The target is a peptidase S24/S26A/S26B/S26C domain-containing protein from Burkholderiales. Its site combines a largely aromatic patch with an exposed strand and neighboring acidic and basic side chains. The binder is an antibody Fv.

Target: MVFKHMEAVPMLNKYEGLNLPIVQACQNAANSVPVIDLKFAAKQFSNYQQADTFDHVVLPAHLHASEGYFVARVEGDSMNKRIPPGAWCLFHFNPQGTRNGKIVVVQHRRISDPELGGQYTIKRYKSEKHFGENGVVNSVIVLKPESTNDKHEAIVLSAEDADEMLVVAEFLTVI

Starting Fv: VH: EVQLVESGGGLIQPGGSLRLSCAASGLLVSKKYMHWVRQAPGKGLEWVSVLSDKGESNYADSVKGRFTISRNNSKNTLYLQMNSLRAEDTAIYYCAREKNFSLSSWGQGTLVTVSS VL: DIQMTQSPSSVSASVGDRVTITCRASQGIFVNLAWYQQKPGKAPQLLIYAASDLESGVPPRFSGSGSGTDFTLTITSLQPEDFASYYCQQSFNTNRFTFGGGTKVEIK

All structures and binding outcomes here are computed, and none has been tested experimentally. Numbering is sequential along each chain; H: and L: mark the binder's heavy and light chains, and unprefixed residues belong to the target.

H:Y33N + H:R97K gives a predicted loss against the starting design. In CDR-H1, asparagine still touches R109, but offers less surface than the tyrosine ring, a possible cause. H:97, in CDR-H3, has no stable target contact as either residue.

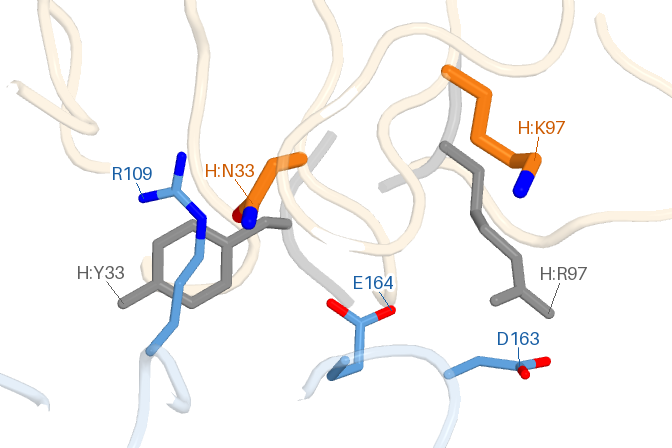
H:Y33N + H:R97K near R109, D163 and E164, with old side chains gray, new ones orange and target residues blue. These views use one predicted model apiece and draw its polar contacts as dashes; the text follows the consensus of the predictions, so the two can differ.

H:Y33K + L:F30Y scores far below the starting design, with no reliable docked model. Lysine would bring a positive charge beside R109. In CDR-L1, tyrosine would add a hydroxyl where L:F30 nestles among I36, L38, F93 and V168. Either could be costly.

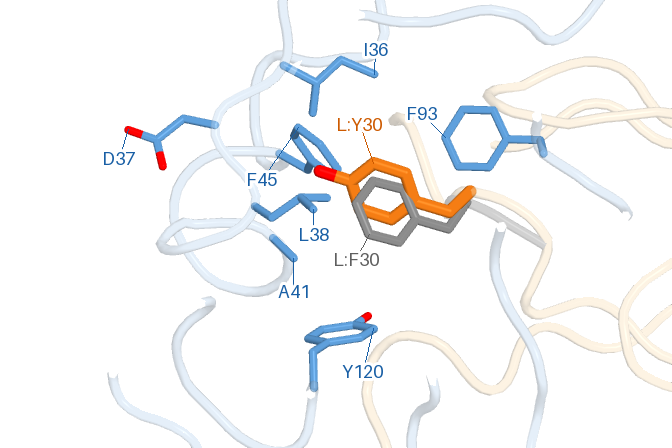
L:F30Y overlaid on the earlier design's pose, with I36, L38, F45, F93 and Y120.

H:F101A + L:I29L + L:F30W + L:T94N is predicted to be strongly deleterious, and its placement is uncertain. Alanine removes the CDR-H3 ring that lies against Q107, H108, R109 and L166, while tryptophan may crowd the hydrophobic patch. L:I29 had no lasting contact, and L:T94 bonded to R109 through the backbone.

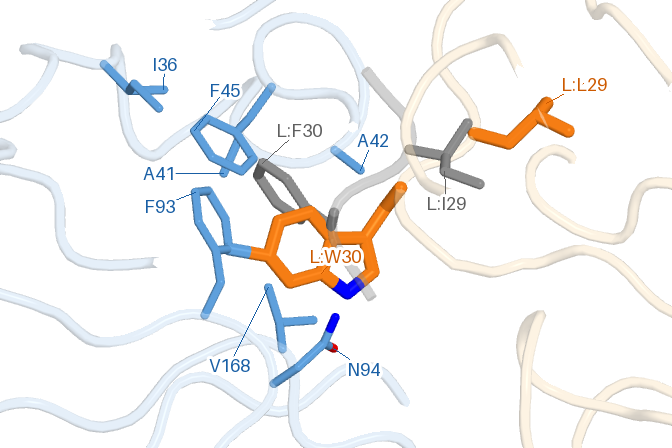
L:F30W and L:I29L near I36, F45, F93 and V168.

For H:Y33H + H:N100D + H:F101L + L:V31H, computed binding goes down sharply, again without a trustworthy pose. The mutant alters both rings flanking R109, replaces the valine touching F93, and puts a negative charge where H:N100 bonded to the backbone of D163 and M165. Repulsion from D163 is one possibility among several.

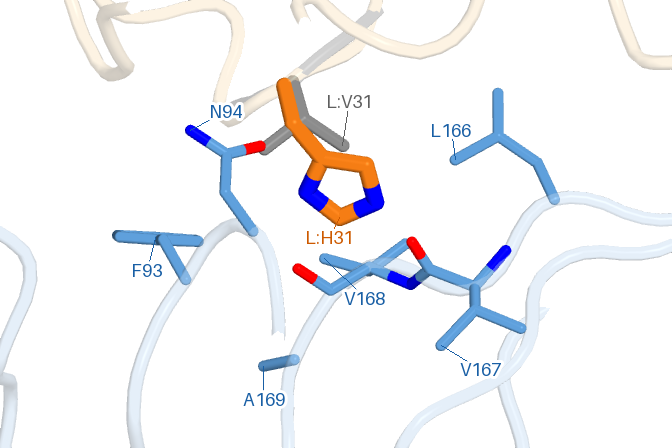
L:V31H superimposed on the earlier design's pose, beside F93, N94, L166 and V168.

L:G28L + L:N32G is expected to reduce affinity. Leucine reaches F54, where glycine only grazed F45, but the hydrogen bond from L:N32 to Q107 disappears and L:F30 leaves Y120. New CDR-L3 contacts with Q44 apparently fail to compensate.

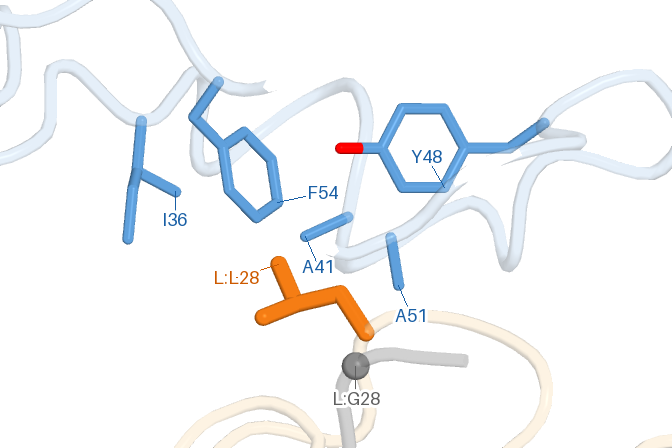
L:G28L among I36, Y48, A51 and F54.

H:N100H + H:F101N brings a large predicted loss, and the complex cannot be modelled with confidence. Histidine may fit poorly where asparagine bonded to the target backbone, and the small, polar H:N101 is unlikely to replace a phenyl ring against L166 and R109.

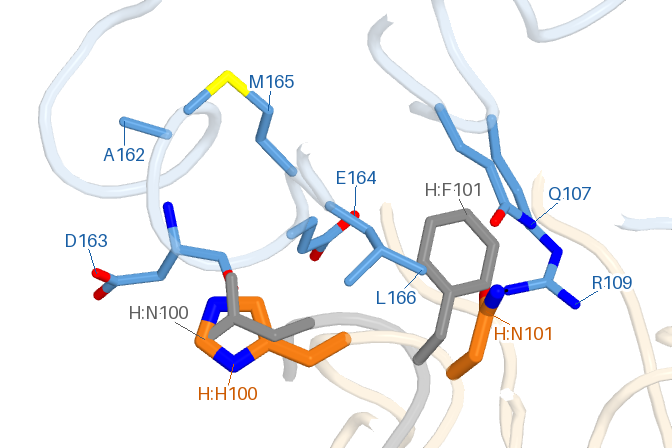
H:N100H + H:F101N beside Q107, R109, D163, M165 and L166.

H:M34I + H:N100A is predicted to be beneficial and becomes the best design so far. Alanine gives up the bonds to D163 and M165, instead resting against E164 and forming a backbone hydrogen bond with it. A small side chain may let the loop settle more comfortably. H:34 makes no persistent contact before or after, though an indirect contribution is possible.

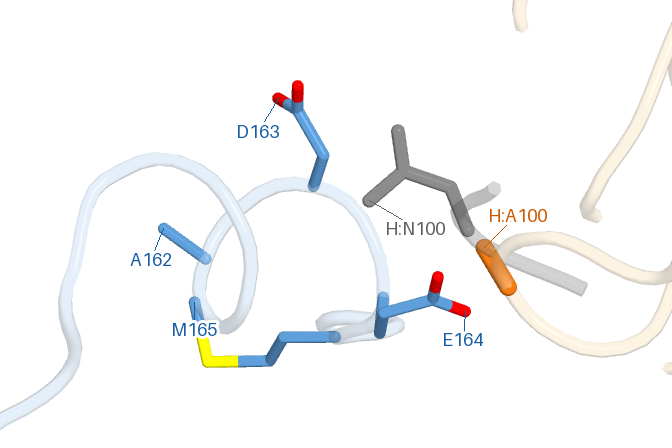
H:N100A alongside A162, D163, E164 and M165.

With H:K32Y + L:F30M added, computed binding goes up, and both are kept. H:32 exchanges its salt bridge with E164 for a hydrogen bond to E160 and a ring lying against E164. Flexible methionine retains I36 and F93 but covers less of the hydrophobic patch, and the backbone bond of H:A100 drops out. The contacts do not clearly explain the improvement.

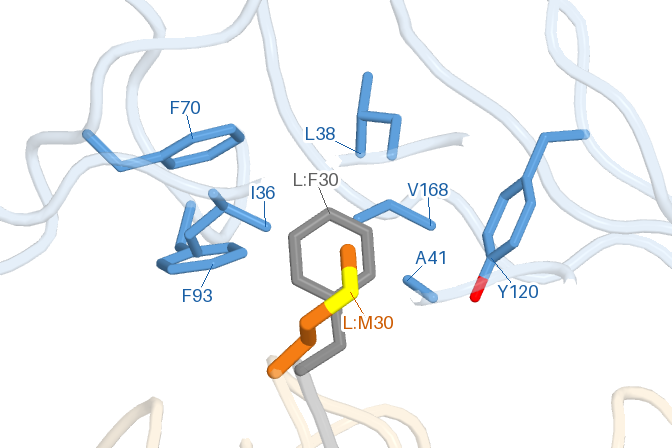
L:F30M surrounded by I36, L38, F93, Y120 and V168.

H:K31R + L:N32H + L:N93D + L:T94P yields a predicted gain, and all four carry forward. Histidine preserves the hydrogen bond to Q107, adds one to Y120, and lays its ring against Y120 and L166. Proline meets F45 and keeps a backbone bond to R109, although threonine's other hydrogen bonds go. Nearby, L:M30 picks up F40 and V168, and L:F92 trades A41 for Y48. H:31 still only brushes R110, and L:D93 has no firm contact, so the closer fit at L:32 and L:94 is the likelier explanation.

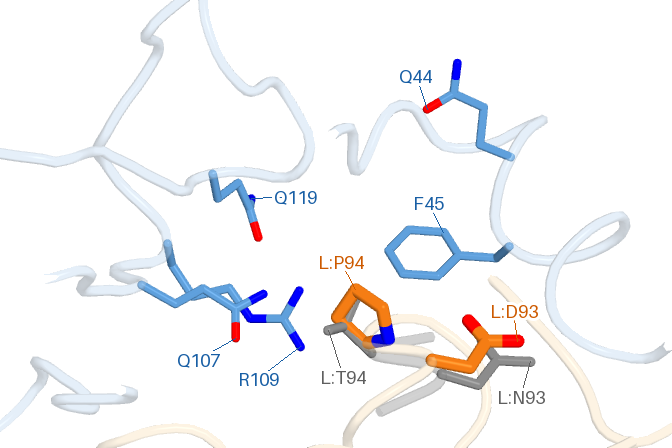
L:T94P and L:N93D near Q44, F45, Q107 and R109.

L:M30F + L:H32S scores far below the best design so far. Phenylalanine reaches more of the patch, adding L38 and F70, but serine retains only the bond to Q107, losing Y120 and L166. The salt bridge from L:D53 in CDR-L2 to R99 also breaks. Since earlier designs accommodated L:F30, losing histidine is the more plausible cause.

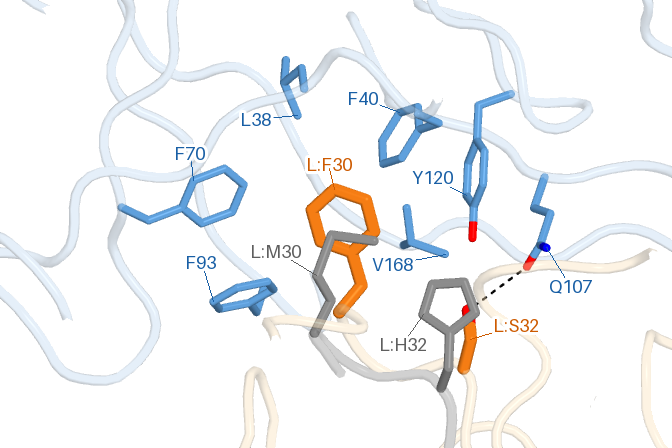
L:M30F + L:H32S with F40, F70, F93, Q107 and Y120.

H:Y33I + L:H32L is expected to reduce affinity greatly, and no dependable pose emerges. Both swap a polar ring for an aliphatic side chain. Leucine cannot supply histidine's hydrogen bonds to Q107 and Y120, and isoleucine lacks a flat face for R109.

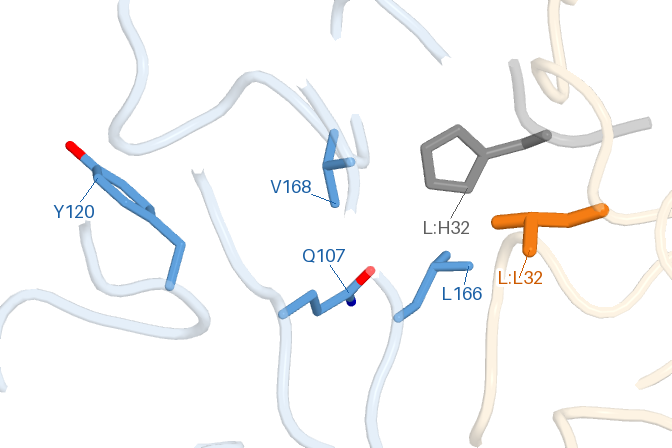
L:H32L facing Q107, Y120, L166 and V168.

Computed binding goes down with H:Y32R + H:D53N. Arginine forms salt bridges with E160 and E164, replacing tyrosine's hydrogen bond and ring contact, while H:53 in CDR-H2 remains marginal to R110. Meanwhile L:A50 loses L166 and L:D53 loses R99. Pairing exposed charges may not repay their desolvation or these light-chain losses.

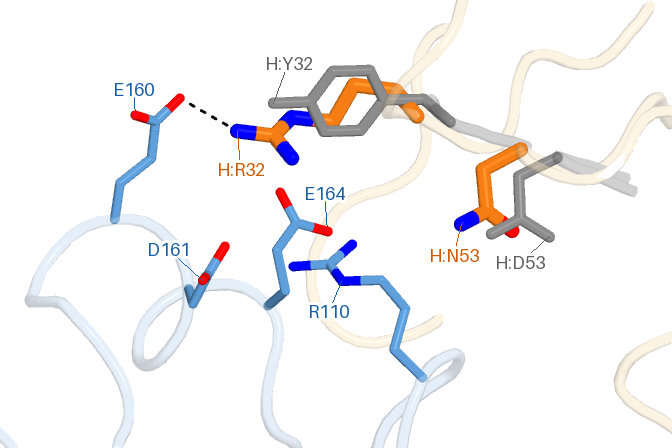
H:Y32R + H:D53N near R110, E160, D161 and E164.

L:S52T + L:P94A is predicted to be neutral and is not kept. L:52 stays at the fringe of N94. Alanine loses F45 but maintains the backbone bond to R109, while L:N95 gains a bond to R109 and L:F92 reaches Q49. Proline itself therefore seems dispensable.

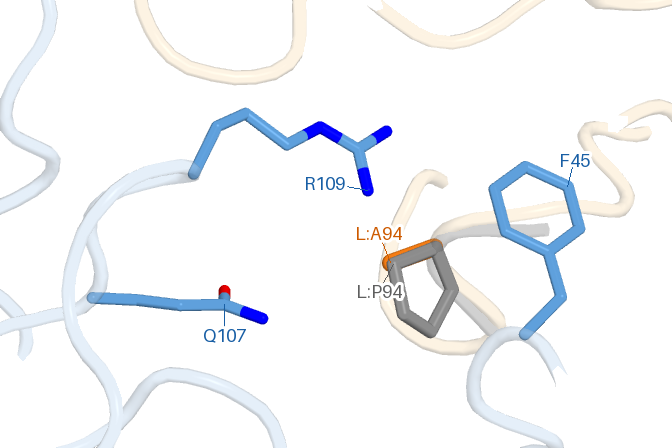
L:P94A next to F45, Q107 and R109.

L:G28L + L:A51H leaves predicted affinity about level, so the best design so far stands. Leucine now contacts I36 and Q49, with a backbone bond to the latter, and histidine leans on N94. Losing the contacts of L:M30 with F40 and L:A50 with L166 may offset this. Leucine's tolerance here points to L:N32G as the earlier liability, although the backgrounds differ.

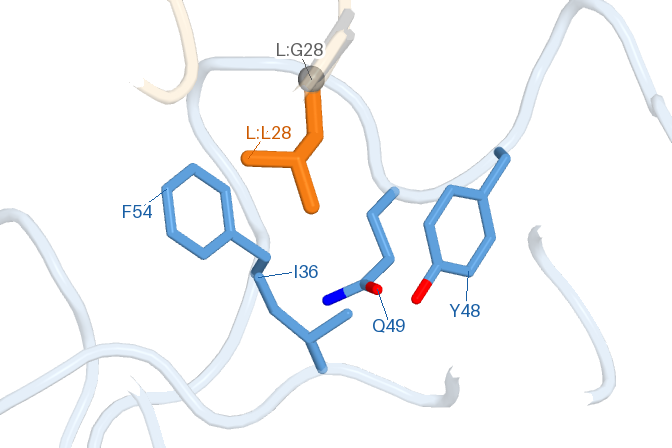
L:G28L beside I36, Y48, Q49 and F54.

H:Y33D + L:F92G produces a large predicted loss, even though aspartate forms a salt bridge with R109. Glycine strips away the CDR-L3 ring that met F40, F45 and Y48, leaving only glancing contact with A41 and Q44. L:H32 also loses L166, and L:D53 loses R99. The added charge pair appears a poor exchange for the aromatic surfaces removed.

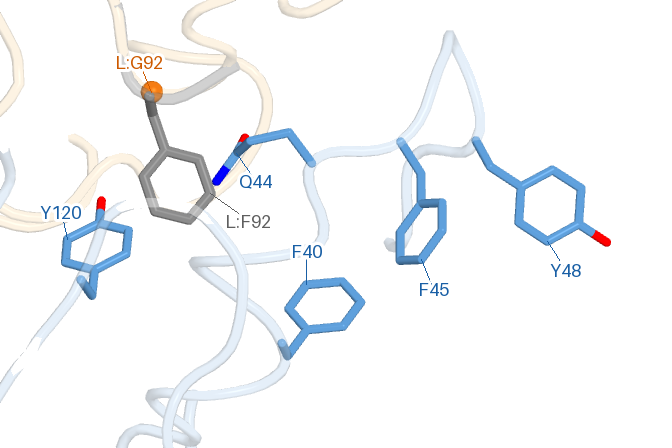
L:F92G with F40, Q44, F45, Y48 and Y120.

The best design overall carries H:K31R + H:K32Y + H:M34I + H:N100A + L:F30M + L:N32H + L:N93D + L:T94P. It scores far above the start, with a confidently modelled interface.

Final Fv: VH: EVQLVESGGGLIQPGGSLRLSCAASGLLVSRYYIHWVRQAPGKGLEWVSVLSDKGESNYADSVKGRFTISRNNSKNTLYLQMNSLRAEDTAIYYCAREKAFSLSSWGQGTLVTVSS VL: DIQMTQSPSSVSASVGDRVTITCRASQGIMVHLAWYQQKPGKAPQLLIYAASDLESGVPPRFSGSGSGTDFTLTITSLQPEDFASYYCQQSFDPNRFTFGGGTKVEIK

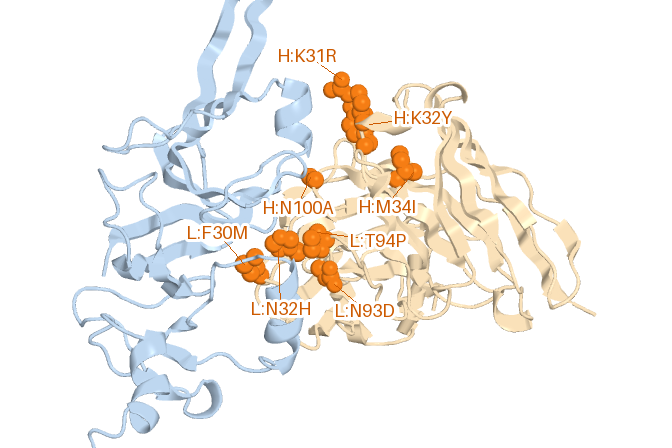
The final complex, with the target pale blue, the binder pale orange and side chains that differ from the start as orange spheres.

The predictions favor a binder that covers the target's hydrophobic surface while satisfying the polar groups within it. That means methionine or phenylalanine at L:30 against F93 and V168, a ring at L:92 against F45 and Y48, and a polar ring such as histidine at L:32, bonding to Q107 and Y120. Around R109, they favor H:Y33 and H:F101, with H:E98 supplying the countercharge. Toward E160 and E164, they favor tyrosine at H:32 and a small residue at H:100. The L:D53 salt bridge to R99 looks worth preserving, while L:28, L:51, L:52 and L:94 appear more tolerant.

The changes to avoid are replacing H:Y33, H:F101 or L:F92, putting glycine, serine or leucine at L:32, enlarging L:30 beyond phenylalanine, and trading aromatic contact for salt bridges. Each accompanies a predicted loss, but no mutation was tried alone, so these preferences for individual positions remain inferences.